The target is DNA helicase II from an unclassified Thioalkalivibrio.

Its sequence: MSPVGGIQPYLVDYAWGREHEYRAFMVRKMVNGDFHQKCFWIQDHGERGAWIAACKHLAVIEGIDPEPLIDRYPGEAIWEKARALRRHNRGERVPKDGLEGTPYEDYC

Our starting minibinder: SMERHLRDVREFFMEPNRRTRGGLSQRDLDELARDQLRFFERQLRANGFSPSEIRRIVRELRNFLRELIREIRRLQEEYRRRQ

The two are predicted to dock like this:
Amino acid sequence: MSPVGGIQPYLVDYAWGREHEYRAFMVRKMVNGDFHQKCFWIQDHGERGAWIAACKHLAVIEGIDPEPLIDRYPGEAIWEKARALRRHNRGERVPKDGLEGTPYEDYC
Amino acid sequence: SMERHLRDVREFFMEPNRRTRGGLSQRDLDELARDQLRFFERQLRANGFSPSEIRRIVRELRNFLRELIREIRRLQEEYRRRQ
């Protein structure tokens, strides 16, 4: 799903008609026994800005250079896969290509 | 530390509830909890925790999440009553 281990797309939508979709890049990873989890919301940072912020945060946690991570920006297509994964997790049938590149691609 | 971890988890649940203005359903909250527990269990395994340690820690997190969801649902009810 995500091109950088430790960063994943995250989305929340309202139950009422799904008219509002809140998207974030979420850093979540255990490093040296410490669990780290923080969302960088697109509403706060812009889509590219949220990716940059997430990469910088993860880079601090791991003690590495953020620039190679930032360069792996996934683009808009990642959100279609995130929506497909969310529907799969809710028990809905999802076309096989909707789960491509996820841990669940064999469940179609 | 466990204290920081639980603070991060609390914020992970509270932030989307604030952004949706209490629009997260019980199903949404349960889904977040299942995802959190599954992810955390995978991380514990990847970091060499024993099965018994994993069971204990995951149980503690599950209990924490159950109480957190109850708190969020109470806050959602209070918000709706004031509307």

Every structure and every effect on binding described here comes from computational prediction, with nothing measured at the bench.

Round one puts R21Y and F39L in the binder, and predicted binding weakens sharply. Beforehand, binder Phe39, on helix 2, rests against the target's Arg28 and Phe35, while loop residue Arg21 only grazes target Tyr14. The variant cannot be placed reliably, so the lost aromatic ring is only a suspect. The starting design remains the parent sequence.

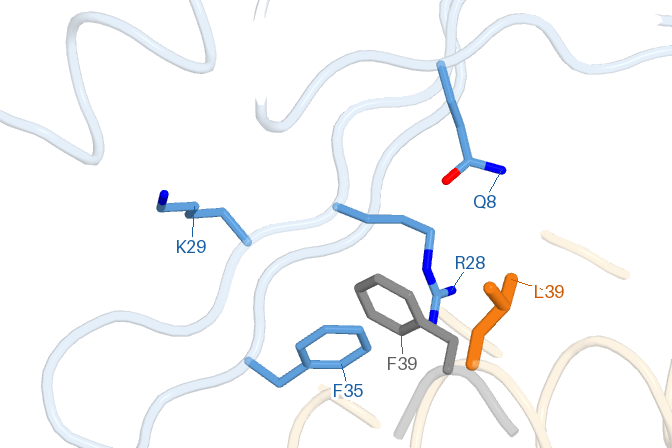
F39L beside target Arg28 and Phe35, with the old side chain in gray, the new one in orange and target residues in blue. Each close-up shows one of several predicted models, with close polar atoms joined by dashes; the description keeps to bonds found in a majority of the models.

In round two, the F12Y substitution is roughly neutral for predicted affinity. Binder Phe12, on helix 1, nestles among target Tyr10, Met26, Gln37 and Cys39. Tyrosine keeps these neighbors except Cys39, and its hydroxyl seems to add nothing useful. We keep phenylalanine.

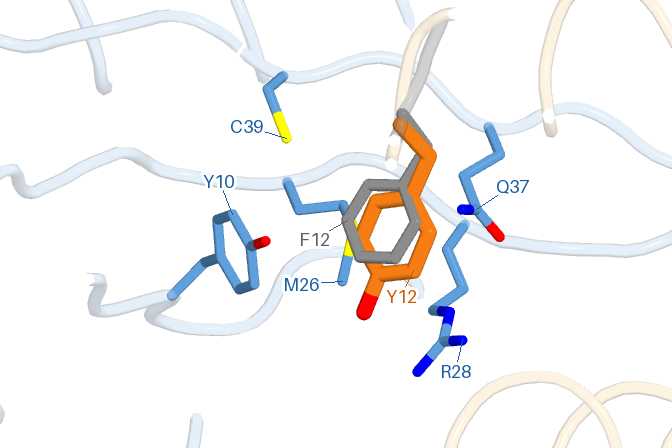
F12Y among target Tyr10, Met26, Gln37 and Cys39.

Round three applies D8E, G23R, L32M and Q43A, yielding a tighter predicted binder. The longer Glu8 reaches the backbone of target Gln37 with a hydrogen bond, and Arg23 gives the binder's loop a side chain to lay against target Tyr14 and Trp16. Binder Ala43 gives up a hydrogen bond to target Met30 but packs there and on Phe35, while binder Met32 mostly lets go of target Tyr10. We cannot apportion the credit, and all four mutations enter the parent sequence.

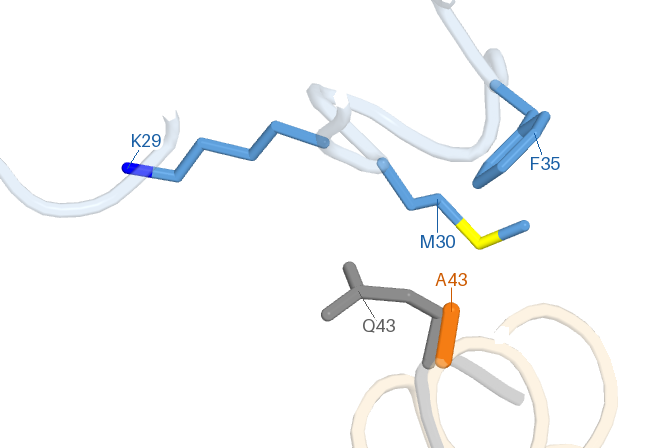
Q43A near target Lys29, Met30 and Phe35.

Round four sets R4M, F12T, M32W and Q36G against the target: strongly unfavorable, by prediction. Binder Met4 cannot keep arginine's salt bridge to target Asp34, and Gly36 has no side chain to hydrogen-bond with target Arg28 and Gln37. Binder Thr12 bonds to target Gln37 but abandons Tyr10 and Met26. New contacts, including binder Trp32 on target Val12, apparently fail to compensate.

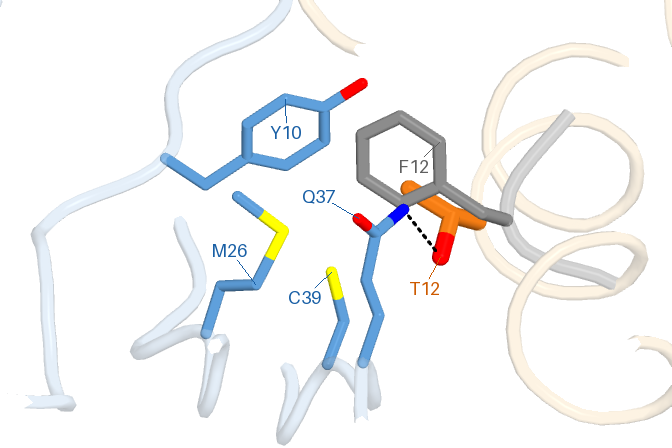
F12T with target Tyr10, Met26, Gln37 and Cys39.

Round five places R27E and Q36W in the binder's second helix, and modelled binding weakens. The tryptophan leans on target Phe35 and still hydrogen-bonds to Gln37, but glutamine's bond to target Arg28 is gone. Binder position 27 loses its faint touch on target Arg90. Either mutation could be responsible.

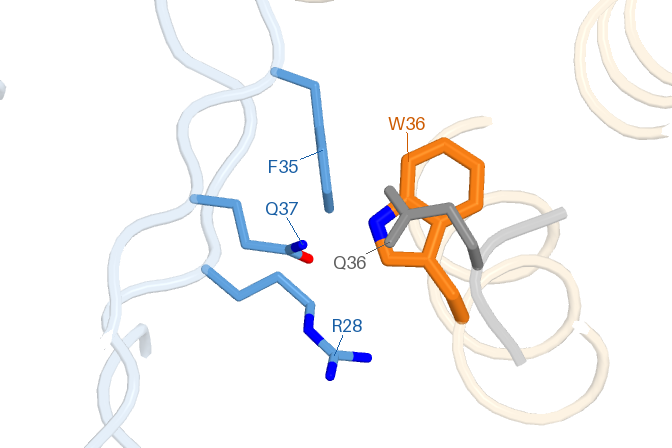
Q36W beside target Arg28, Phe35 and Gln37.

In round six, the R19F, T20M, Q36H and F39W substitutions greatly reduce predicted affinity. In the parent sequence, Arg19 lies against target Tyr22 and Trp41, hydrogen-bonds to Gln43 and pairs with Asp44. Phenylalanine cannot supply that charge, but with no dependable arrangement for the variant, we cannot trace the damage.

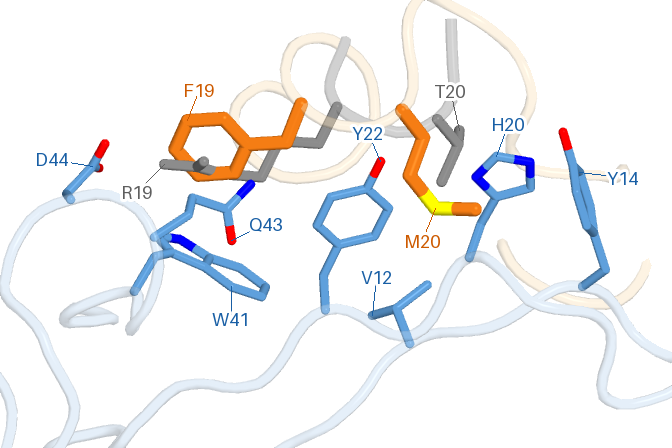
R19F and T20M near target Tyr14, Tyr22, Trp41 and Asp44.

Round seven applies H5V, R19V, R23I and D35S, giving a much looser computed binder. The new hydrophobic side chains keep their aromatic partners on the target. However, binder Val19 loses the salt bridge to target Asp44, and binder Ser35 offers target Arg28 hydrogen bonds in place of a salt bridge. This suggests that the charge pairs matter beyond the packing.

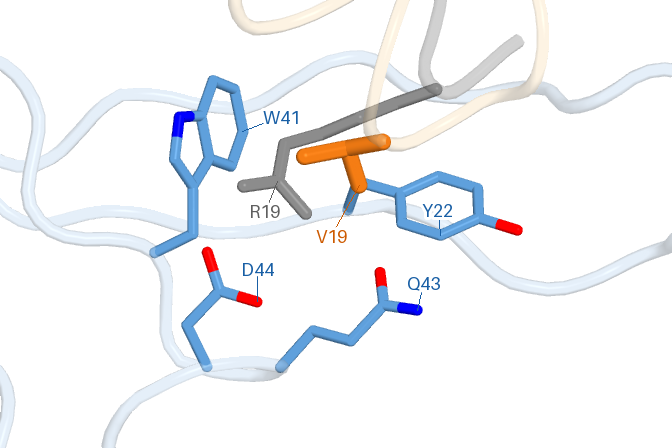
R19V with target Tyr22, Trp41, Gln43 and Asp44.

For round eight, R19V with Q36N, the prediction is unfavorable. Binder Val19 again packs without arginine's polar links, and the shorter Asn36 holds target Gln37 but misses Arg28. Binder Arg18 picks up target Asp44, which apparently does not make up the difference.

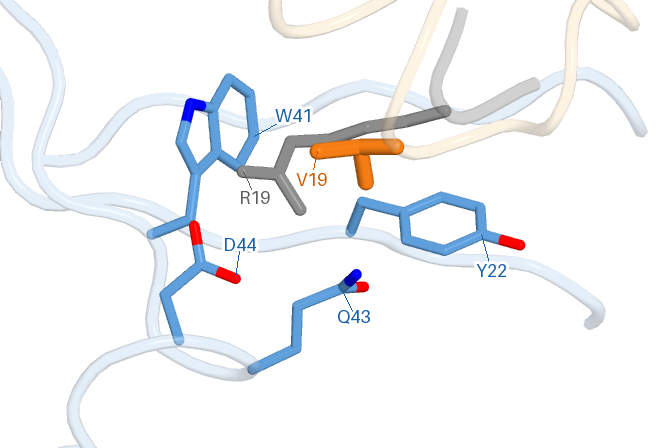
R19V facing target Tyr22, Trp41, Gln43 and Asp44.

Round nine puts F12I and R27K in the binder, and predicted binding strengthens. Binder Ile12 keeps a compact, nonpolar contact with target Met26 and Gln37, while Lys27 settles against the target's Trp16. Elsewhere, binder Glu31 regains a salt bridge to target Arg86, and binder Gln36 loses its bond to target Arg28. Neither mutation is tested alone, and both join the parent sequence.

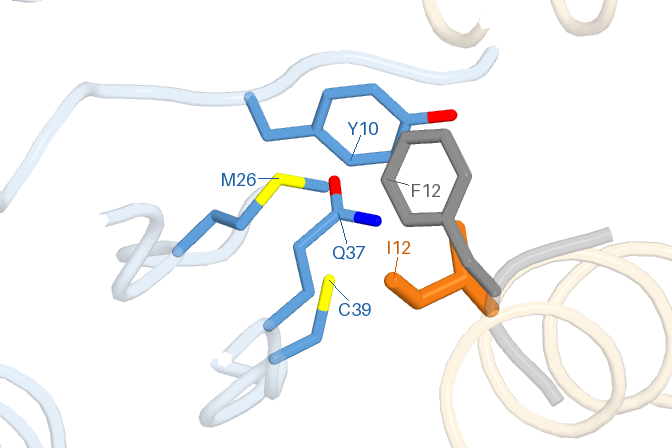
F12I among target Tyr10, Met26, Gln37 and Cys39.

In round ten, the T20L and Q36S substitutions sharply lower expected affinity. Binder Leu20 touches target Tyr14 but no longer Tyr22, and its neighbor Arg19 loses packing on target Trp41 and hydrogen bonds to Tyr22 and Gln43. Perhaps the extra bulk displaces that arginine. Binder Ser36 also seems too short to keep the bond to target Gln37.

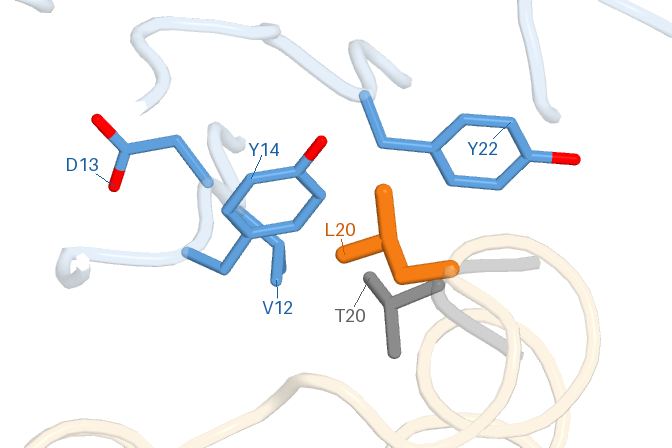
T20L near target Val12, Asp13, Tyr14 and Tyr22.

In round eleven, R19V, applied by itself, yields a far looser predicted binder. Here we finally see this position in isolation. Valine still contacts target Tyr22, Trp41 and Gln43, but the hydrogen bonds and the salt bridge to Asp44 disappear. Binder Arg18 again pairs with that aspartate without rescuing the design, so exactly where the charge sits appears to matter.

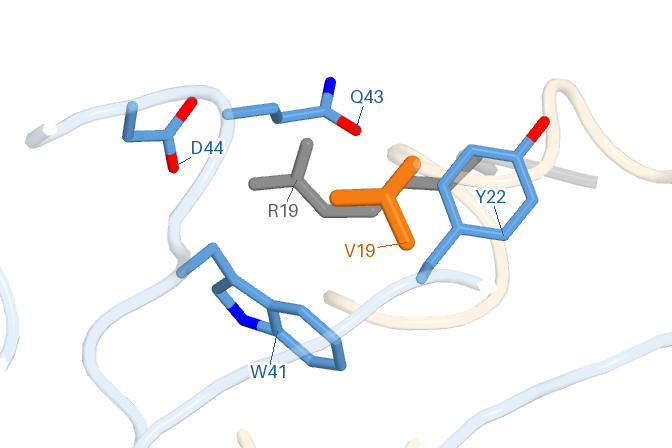
R19V beside target Tyr22, Trp41, Gln43 and Asp44.

Round twelve tries V9E, R19W, R23Y and Q36R: strongly unfavorable in the prediction. The mutations remove the binder's Arg19 and introduce charges at positions 9 and 36, both previously near target Gln37. No trustworthy complex emerges, so there are no new contacts to explain the result.

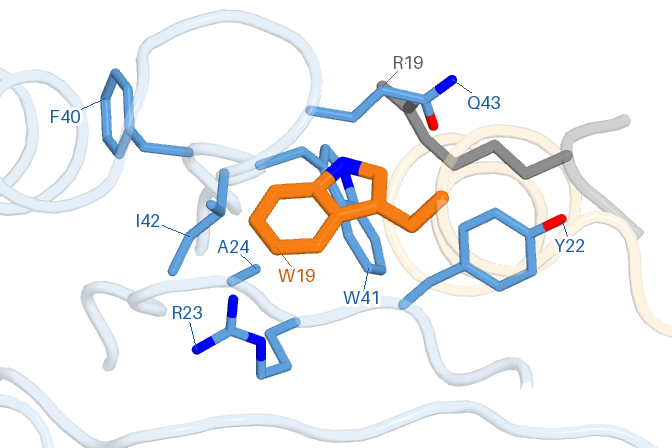
R19W, with the variant laid onto the earlier design's pose, near target Tyr22, Trp41 and Gln43.

Round thirteen makes T20S in the binder's first helix, and computed binding strengthens. With a methyl group removed, Ser20 stays on target Tyr14 and leaves Tyr22, while binder Leu24 now meets Tyr14 too. The smaller residue may let the loop settle closer. Binder Arg19 loses its bond to target Gln43, and binder Glu31 its bridge to target Arg86, so those links look dispensable. Ser20 enters the parent sequence.

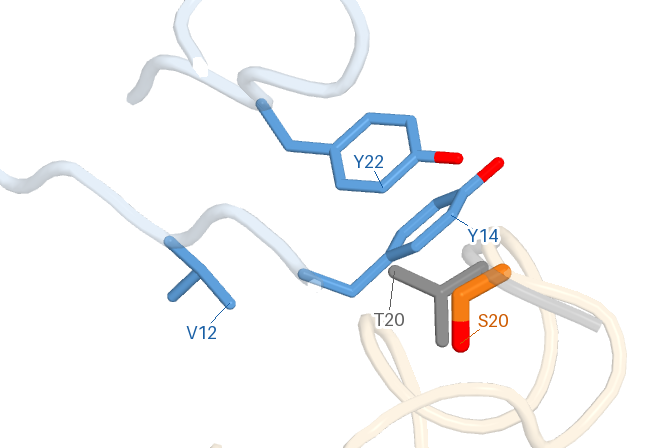
T20S with target Val12, Tyr14 and Tyr22.

In round fourteen, the E31K substitution greatly reduces modelled affinity. Binder Glu31, on helix 2, forms a salt bridge with target Arg90, although it also sits near the like-charged Asp13. Lysine removes that acidic pairing but hardly reaches Arg90. The likely cost is swapping attraction to the arginine for repulsion.

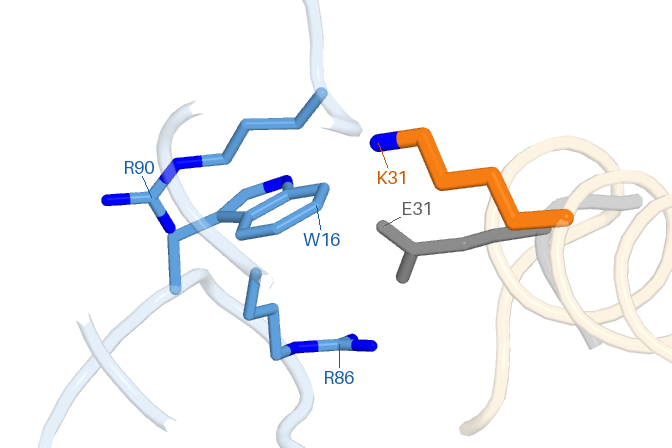
E31K near target Trp16, Arg86 and Arg90.

Round fifteen applies R19A, D28N, F39L and F49Y, producing a much looser predicted binder. The whole binder shifts. Its position 39 moves from target Arg28 and Phe35 over to Tyr22 and Trp41, where its Arg19 used to lie, and its Asn28 and Tyr49 find no lasting partners. Removing several anchors together plausibly unseats it.

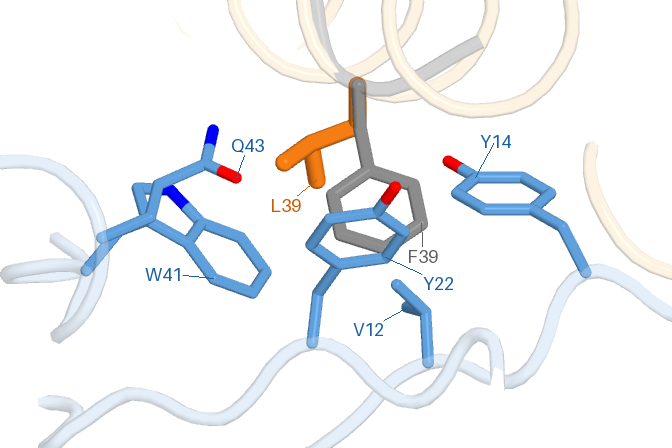
F39L, with the old binder laid onto the new pose, near target Tyr22 and Trp41.

For round sixteen, E8D, E15D, D35R and F39W, the computed verdict is strongly unfavorable. D35R puts a positive charge where the binder paired with target Arg28, and the acids facing target Gln37 and Trp41 become shorter. Repulsion is a reasonable guess, but the variant's placement is too uncertain to confirm it.

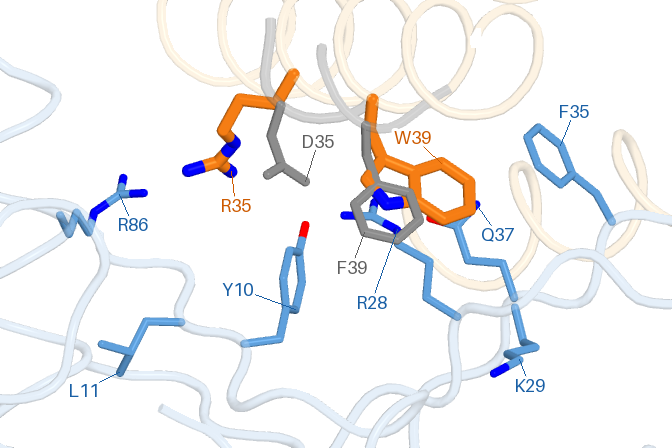
F39W and D35R near target Tyr10, Arg28, Phe35 and Gln37.

Round seventeen puts R4L, I12L, S20T and E31D in the binder, and predicted binding weakens greatly. Binder Leu4 loses arginine's hold on target Asp34, Phe35 and His36, and the shorter Asp31 no longer bridges to target Arg90. Binder Leu12 keeps target Met26 and Gln37 but drops Tyr10, which Ile12 touches in the parent sequence, and S20T undoes an earlier gain. Several of these losses may contribute.

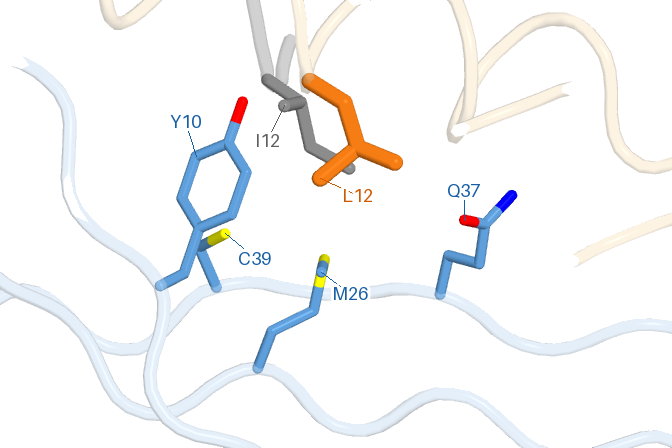
I12L among target Tyr10, Met26, Gln37 and Cys39.

The best design is therefore the one from round thirteen. It carries D8E, F12I, T20S, G23R, R27K, L32M and Q43A, has a confidently modelled interface, and is predicted to bind far better than the start.

Its sequence: SMERHLREVREIFMEPNRRSRGRLSQKDLDEMARDQLRFFERALRANGFSPSEIRRIVRELRNFLRELIREIRRLQEEYRRRQ

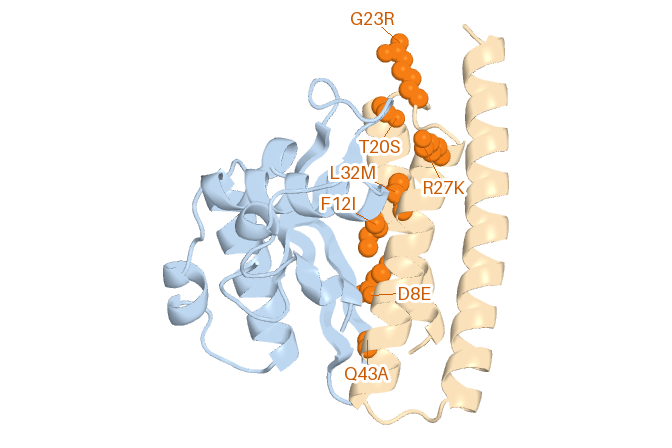
The whole final complex, with the target in pale blue, the binder in pale orange and side chains that differ from the start as orange spheres.

So what does this target want? On the evidence of single mutations, the predictions favor a binder with arginine at 19, lying on target Tyr22 and Trp41 and paired with Asp44, glutamate at 31 facing target Arg90, and a small serine at 20 beside target Tyr14.

Less directly, from mutations made together, they favor binder Arg4 and Asp35 opposite target Asp34 and Arg28, and binder Glu8 and Gln36 hydrogen-bonding to target Gln37. For packing, they favor a hydrophobic residue such as isoleucine at 12 against target Met26, phenylalanine at 39 against target Arg28 and Phe35, and long side chains, arginine at 23 and lysine at 27, along target Tyr14 and Trp16. They argue against reversing or removing the paired charges, adding bulk at 20, or replacing the glutamine at 36. In these models, hydrophobic contact does not appear to substitute for a well-placed salt bridge.